Shaping a minibinder for a STAS/SEC14 domain-containing protein

The target is a STAS/SEC14 domain-containing protein from Spirosomataceae, and the sequence used here may be just one domain of it.

Target sequence: MNSSLSALFHEAERLDNRSLDALIANILSLRIQRETPDNQKKEAFLLKKINKSLSIDQIERFKVLNQKRLDETISAEEYAELLILLDKIEKLNVSRLKYLTSLARLRQVTVRELMKQLGISGSLNG

The site is mostly helical. It mixes the target's nonpolar F62, L82, L83, L86, V94 and L97 with polar and charged residues such as R69, D87, E90, N93 and R112, and a loop around S121 lies at its edge. The binder has 65 residues in three helices and meets the site mainly through helices 1 and 3.

Starting binder: MSRRKKVIKYRLKELKELAESGDEEAEEIYEEIEKIAEKLEQTDDESTINNLAFKANEIFMKLFD

Structure prediction before any mutation:
């Protein structure tokens, strides 16, 4: 505990109860003011990360190649391309769920309610 | 160590947090992917690893239905 904080505490100890209650209210107001801009910054960051996605063309390419894999008509070069797309999808989906969970916690809603608020329900699948 | 084995552990971590918040579908998906993660730990065959990764991705995408 630094000496400045200890000095503040000792000054507060000398206050009557009415003045102490007023000080507590002011400190709480200051704390709330500091958190509001920080929450807005956190929301903007999380929204940017959640909205990062593969292009529509990449998503369609993955679907086409994955069907060829299942049909066993995929070439070796196509399979290598599919694995690269799978890596990208895996990374984005894990990141997206992480940030959706964080934003849902910040807004005090479920992840499913957040997805409705953002309009992404079903859009990731196509 | 295979990237697929690392990725699936991150998926399980995030799914567990969602399942603990009461999402029943996330709990079912977590259990399916946990079984795949067990199979991934038991193999070093690249073809098997890739096939399990495709299955895990398909199951994970059910979350966004």
């Amino acid at each position: 505990m630094n000496s400045s904080l200890s000095a503040l505490f000792h000054e507060a100890e000398r206050l009557d109860n009415r003045s102490l209650d007023a000080l507590i209210a002011n400190i709480l107001s200051l704390r709330i003011q500091r958190e509001t801009p920080d929450n807005q910054k956190k929301e903007a960051f999380l929204l940017k990360k959640i909205n990062k996605s593969l292009s529509i063309d990449q998503i369609e390419r993955f679907k086409v190649l994955n069907q060829k894999r299942l049909d066993e008509t995929i070439s070796a070069e196509e399979y290598a391309e599919l694995l690269i797309l799978l890596d990208k999808i895996e990374k984005l989906n894990v990141s997206r769920l992480k940030y959706l969970t964080s934003l849902a916690r910040l807004r005090q809603v479920t992840v499913r309610e957040l997805m409705k608020q953002l309009g992404i329900s079903g859009s990731l699948n196509g | 160590m295979s990237r697929r084995k690392k990725v699936i552990k991150y998926r399980l971590k995030e799914l567990k947090e969602l399942a603990e918040s009461g999402d029943e579908e996330a709990e079912e998906i977590y259990e399916e992917i946990e079984k795949i993660a067990e199979k991934l730990e038991q193999t070093d065959d690249e073809s098997t690893i890739n096939n399990l990764a495709f299955k895990a991705n398909e199951i994970f995408m059910k979350l966004f239905d």

All structures and outcomes here are computed by a prediction model, not measured in an assay. Each step makes substitutions in the best design so far and is compared with it.

What happens with R11->Q and S21->Q in binder helix 1? R11 rests against the target's E90 and V94, while S21 has no steady partner. The predicted effect is positive, and both substitutions are carried forward. Q11 keeps the V94 contact, and Q21 brushes the target's T101 and V111. Elsewhere, binder N50 gains a hydrogen bond to target Y79, and binder N57 and F60 reach E90 and V94, respectively. Helix 3 may sit more snugly, but neither substitution can be credited alone.

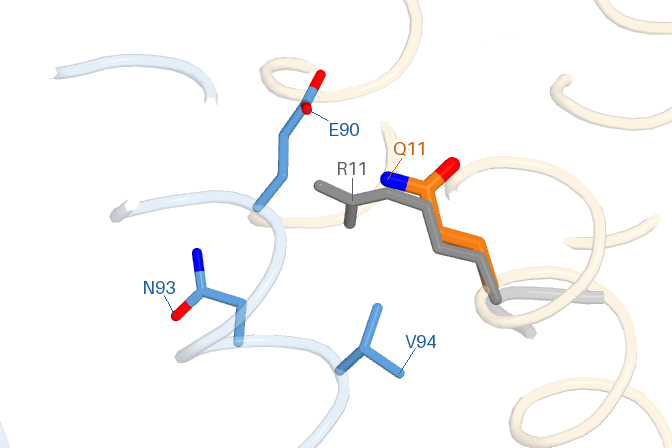
R11->Q is shown near target E90, N93 and V94, with the old side chain gray, the new one orange and target residues blue. Only one of the repeated predictions is pictured each time, with dashes for its possible hydrogen bonds; the text goes by what most predictions agree on, which may be fewer bonds.

How does the binder fare with V7->I and N57->R? V7, in helix 1, touches the target's E90, and N57, in helix 3, lies against L86 and E90. The pair comes out behind in the prediction and is dropped. I7 adds contact with target K91, while R57 trades E90 for F62 and a hydrogen bond to the G126 backbone. Binder N50 loses its bond to Y79, and binder F64 leaves the target's N93 and R96, so the long arginine may unsettle helix 3.

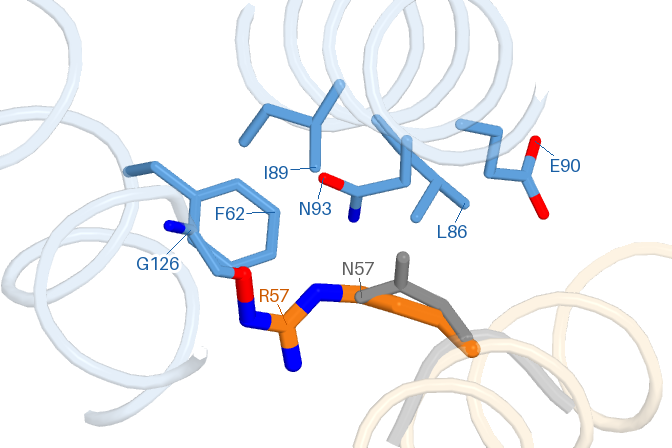
N57->R is shown with target F62, L86, E90 and G126.

What about N57->D with F60->V? Besides N57's contacts with L86 and E90, this step involves a helix 3 ring that covers the target's N93, V94 and L97. The result is a poorer predicted binder and is not kept. D57 holds only L86, and V60 merely grazes N93. Valine probably cannot fill the ring's space, and aspartate may be repelled by target E90, though the two effects cannot be separated.

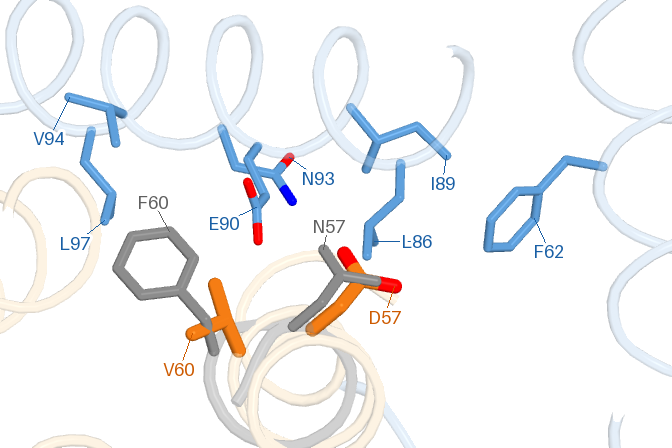
N57->D and F60->V are shown with target L86, E90, N93, V94 and L97.

What does F64->I do on its own? F64 sits at the end of binder helix 3, against the target's N93 and R96. This substitution is predicted to weaken binding, so F64 stays. I64 touches the target's G122 and L124 instead, and the N50 bond to Y79 disappears. Being nonpolar is apparently not enough here, and the reach and flat face of the ring seem to matter.

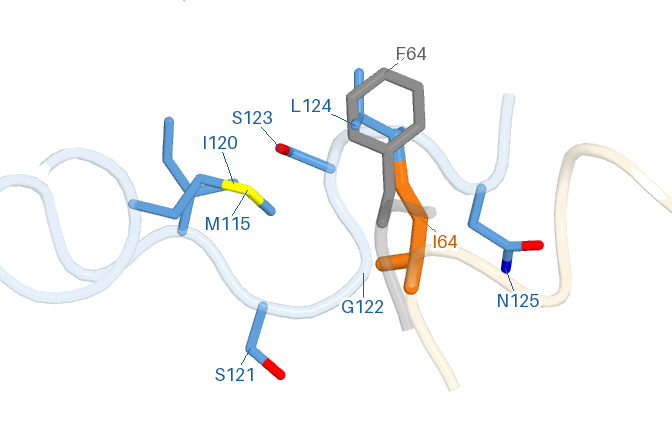
F64->I is shown with target I120, G122 and L124.

How do N50->K and F54->M affect helix 3? N50 hydrogen-bonds to the target's Y79 and touches L83, while F54 nestles among R69, L82, L83 and L86. The calculation strongly disfavors the pair, and it is discarded. K50 touches Y79 and L83 without the hydrogen bond, and M54 loses L83. Flexible methionine may fill this leucine-rich patch less well than a rigid ring, although the lysine could share the blame.

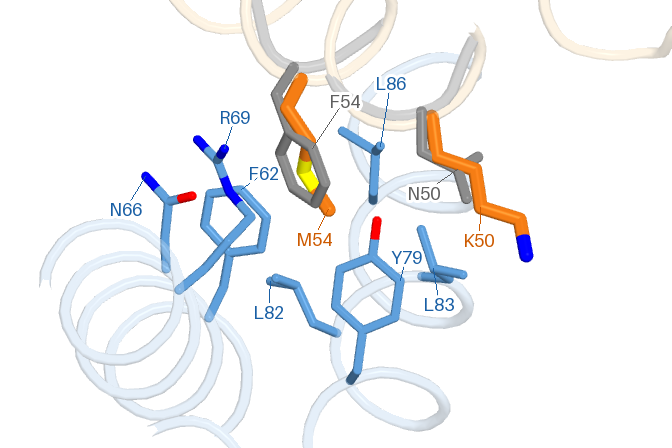
N50->K and F54->M are shown with target R69, Y79, L82, L83 and L86.

Does Y10->H change anything? Y10, in binder helix 1, only skims the target's V94. The prediction is essentially unchanged, and tyrosine is retained. H10 skims V94 too, which suggests that neither ring contributes much to the interface.

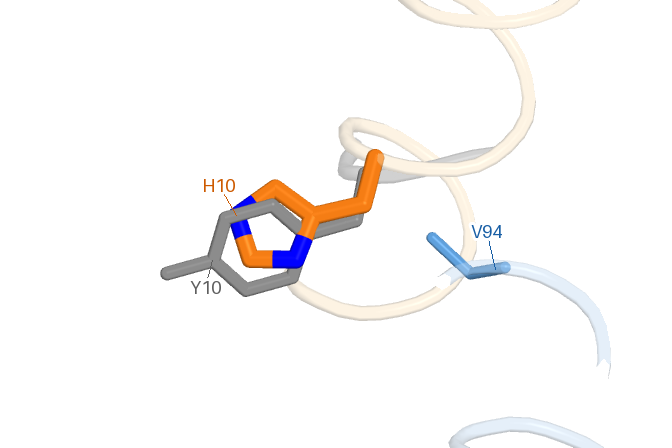
Y10->H is shown beside target V94.

What follows from pairing V7->I with F54->Q? V7 touches the target's E90, and F54 lies against R69 and the cluster of L82, L83 and L86. The predicted effect is negative, and neither is kept. I7 again adds K91. Q54 hydrogen-bonds to the target's N66 and R69 but retains only L86 among the leucines. The new bonds probably do not repay the lost nonpolar contact, though V7->I may also play a part.

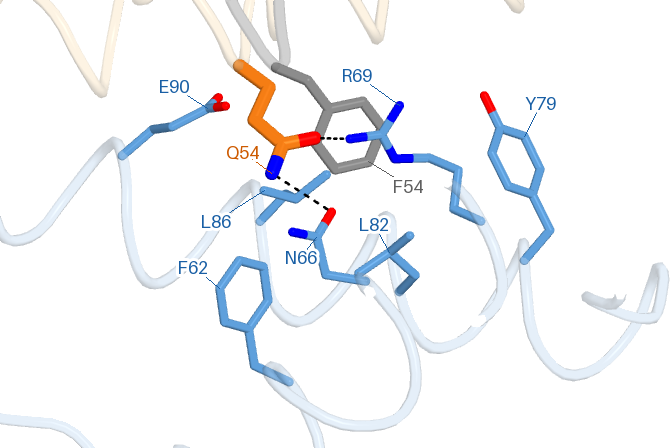
F54->Q is shown with target N66, R69, L82 and L86.

What is the effect of N50->M alone? The binder's asparagine bonds to target Y79 and lies beside L83. The two designs come out about level, so N50 remains. M50 makes only light contact with Y79, L83 and L86. The hydrogen bond therefore looks dispensable, which points toward F54->M as the likelier cause of the earlier setback with N50->K.

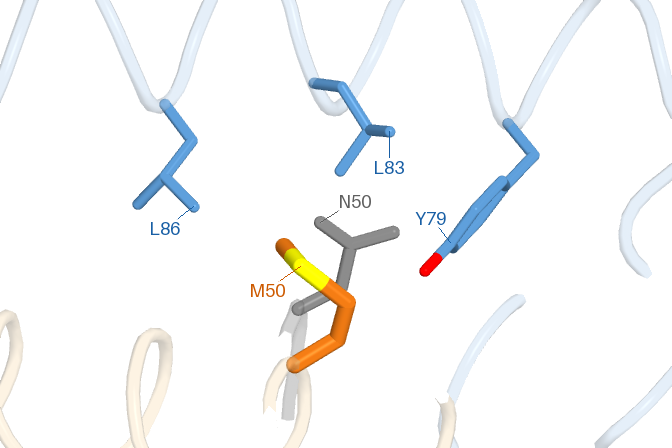
N50->M is shown with target Y79, L83 and L86.

And Y10->I, where the binder's tyrosine just brushes target V94? Predicted binding hardly moves, and the substitution is not adopted. I10 sits more firmly against V94, and binder L18 gains target L97, while binder N57 loses E90. Closer contact at this spot seems to bring no net benefit.

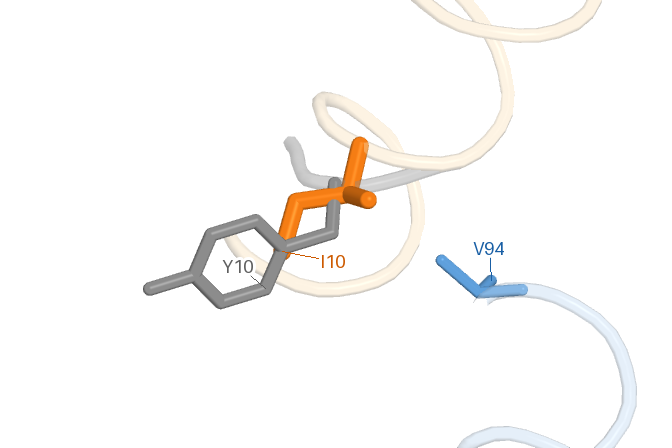
Y10->I is shown beside target V94.

How does the design respond to F54->E with D65->P? F54 covers the target's R69, L82, L83 and L86, and D65, the binder's terminal residue, lightly touches S121 and G122. This variant comes out far behind in the prediction and is set aside. E54 forms a salt bridge with R69 but loses the leucines. P65 makes a backbone hydrogen bond with G122, while binder F64 leaves N93 and R96. A charge beside a nonpolar patch is probably costly, and proline may also disturb the end of the helix.

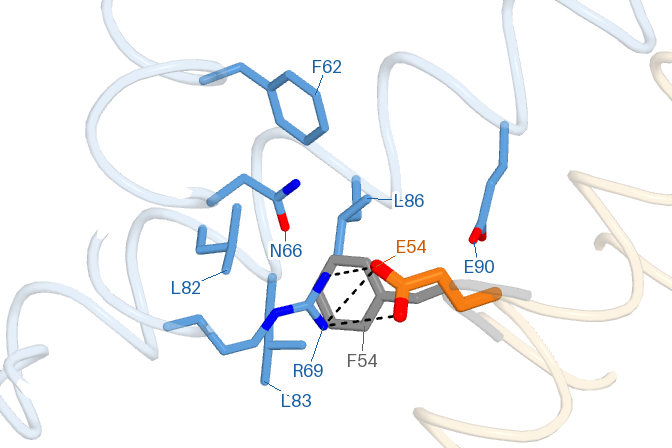
F54->E is shown with target R69, L82, L83 and L86.

What does M61->E do in helix 3? The methionine has only slight contact with the target's N93. The variant is a better predicted binder and becomes the best design so far. E61 lies against N93 and hydrogen-bonds to it. Binder N57 also gains a bond to N93, and the backbone of binder D65 bonds to target S121. A carboxylate is a good acceptor for an asparagine's amide hydrogens, which plausibly explains the gain from this lone substitution.

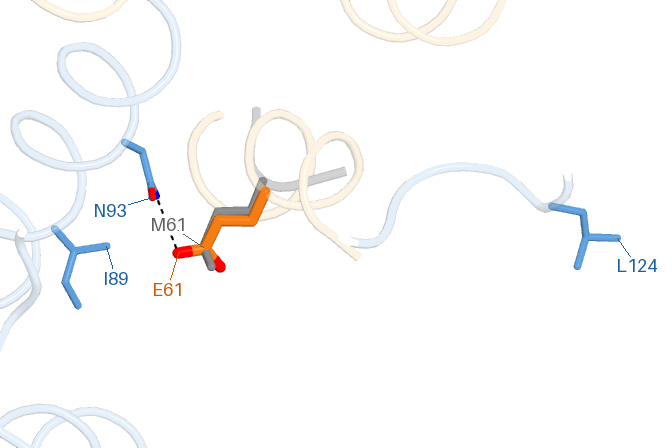
M61->E is shown with target I89, N93 and L124.

What comes of L63->H and D65->S at the binder's tail? L63 leans on the target's L97, and D65 hydrogen-bonds to S121. The predicted effect is strongly negative, so both are dropped. H63 has no stable partner, and S65 only grazes the target loop from S121 to S123. The salt bridge from binder D23 to target R112 also goes. Losing the leucine-to-leucine contact is a likely cause, but the serine cannot be cleared.

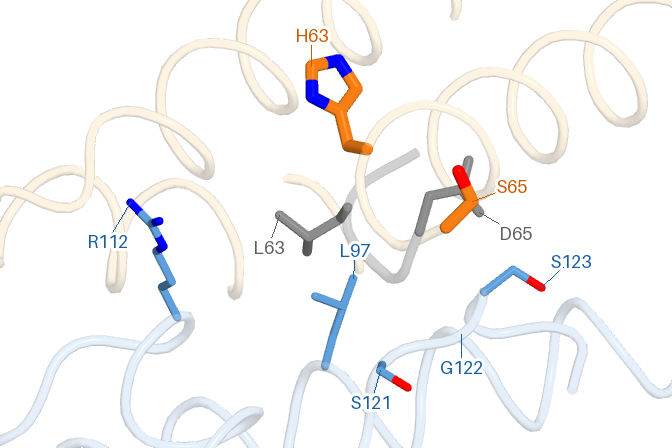
L63->H and D65->S are shown with target L97, R112, S121, G122 and S123.

What if L63->Q is combined with F64->V? L63 touches the target's L97, and F64 now spans N93, R96, L97 and I120. The pair is predicted to weaken binding greatly and is not carried forward. Neither new residue holds a steady target contact, and binder N57 and F60 both lose their hold on N93. A polar side chain next to a much smaller one apparently leaves this end of helix 3 without its nonpolar anchor.

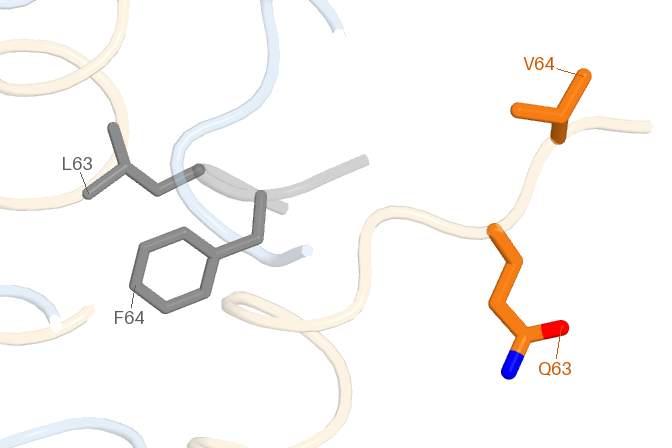
L63->Q and F64->V are shown with the old binder laid onto the new pose and no target residue close enough to draw.

How does N50->E compare, given the asparagine's bond to target Y79 and its contact with L83? The calculation shows no clear preference, and N50 stays. E50 keeps both interactions and also lies against Y79, so this position seems to accept an acid readily. Binder D65 loses its bonds to target S121, which suggests that those are not essential.

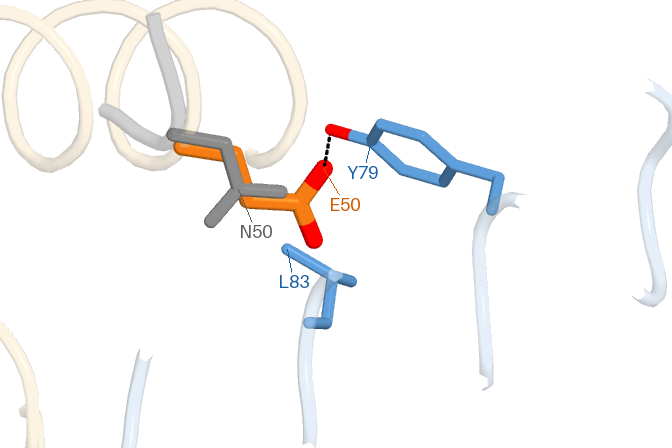
N50->E is shown with target Y79 and L83.

Where do E25->L and F54->N lead? E25, in binder helix 2, forms a salt bridge with the target's R112, and F54 contacts F62, R69, L82, L83 and L86. The combination is disfavored by the calculation and is dropped. The binder shifts on the target, with L25 against R112 and L124 and N54 only skimming R69 and L86. Removing the ring probably loosens helix 3, although the lost salt bridge may contribute.

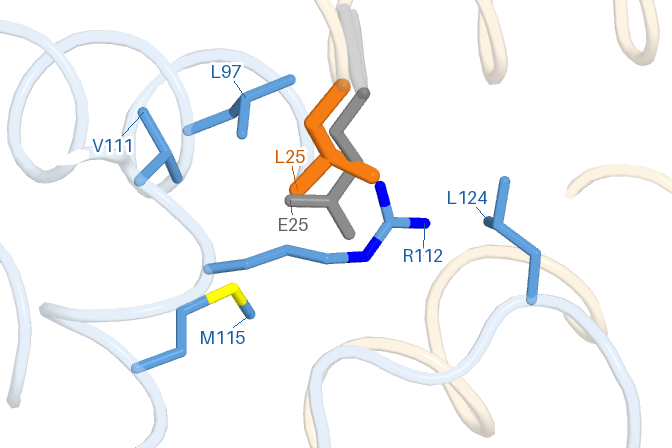
E25->L is shown with target V111, R112, M115 and L124, with the old binder laid onto the new pose.

What happens with Y10->A, at the binder position that lightly touches target V94? The predicted effect is neutral, and Y10 is kept. A10 still brushes V94, and binder D65 again loses its bonds to S121. With histidine, isoleucine and alanine all tolerated, the interface seems to depend little on this side chain.

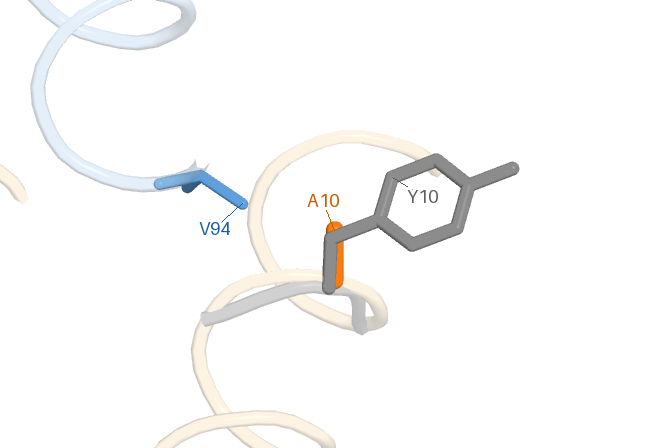
Y10->A is shown beside target V94.

The best design overall carries R11->Q, S21->Q and M61->E. It comes out far ahead of the starting binder in the prediction, and its interface is modelled with confidence.

Final binder: MSRRKKVIKYQLKELKELAEQGDEEAEEIYEEIEKIAEKLEQTDDESTINNLAFKANEIFEKLFD

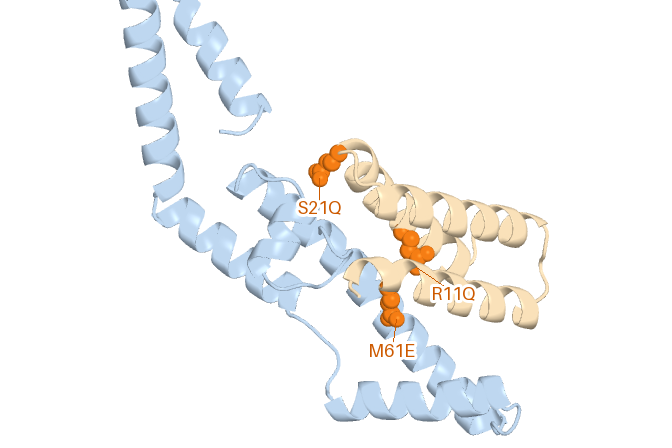
The whole final complex is shown with the target pale blue, the binder pale orange and the side chains that differ from the start as orange spheres.

For this target, the predictions favor large nonpolar side chains along binder helix 3: F54 on the patch around target L82, L83 and L86, and F60, L63 and F64 around L97. Only F64 is tested alone, but every variant replacing any of these falls behind. Around the target's N93, hydrogen-bonding partners are favored, with E61 the clearest case and N57 alongside it.

The calculation also favors Q11 and Q21 as a pair. Salt bridges line the rim of the final model, from binder R3 and R4 to target D87 and E90, and from binder E17, D23 and E25 to target R105 and R112, though none is tested in isolation. Binder positions 10 and 50 tolerate varied side chains without predicted gain. The predictions argue against shrinking the nonpolar anchors or making them polar, even when the replacement offers a new hydrogen bond or salt bridge.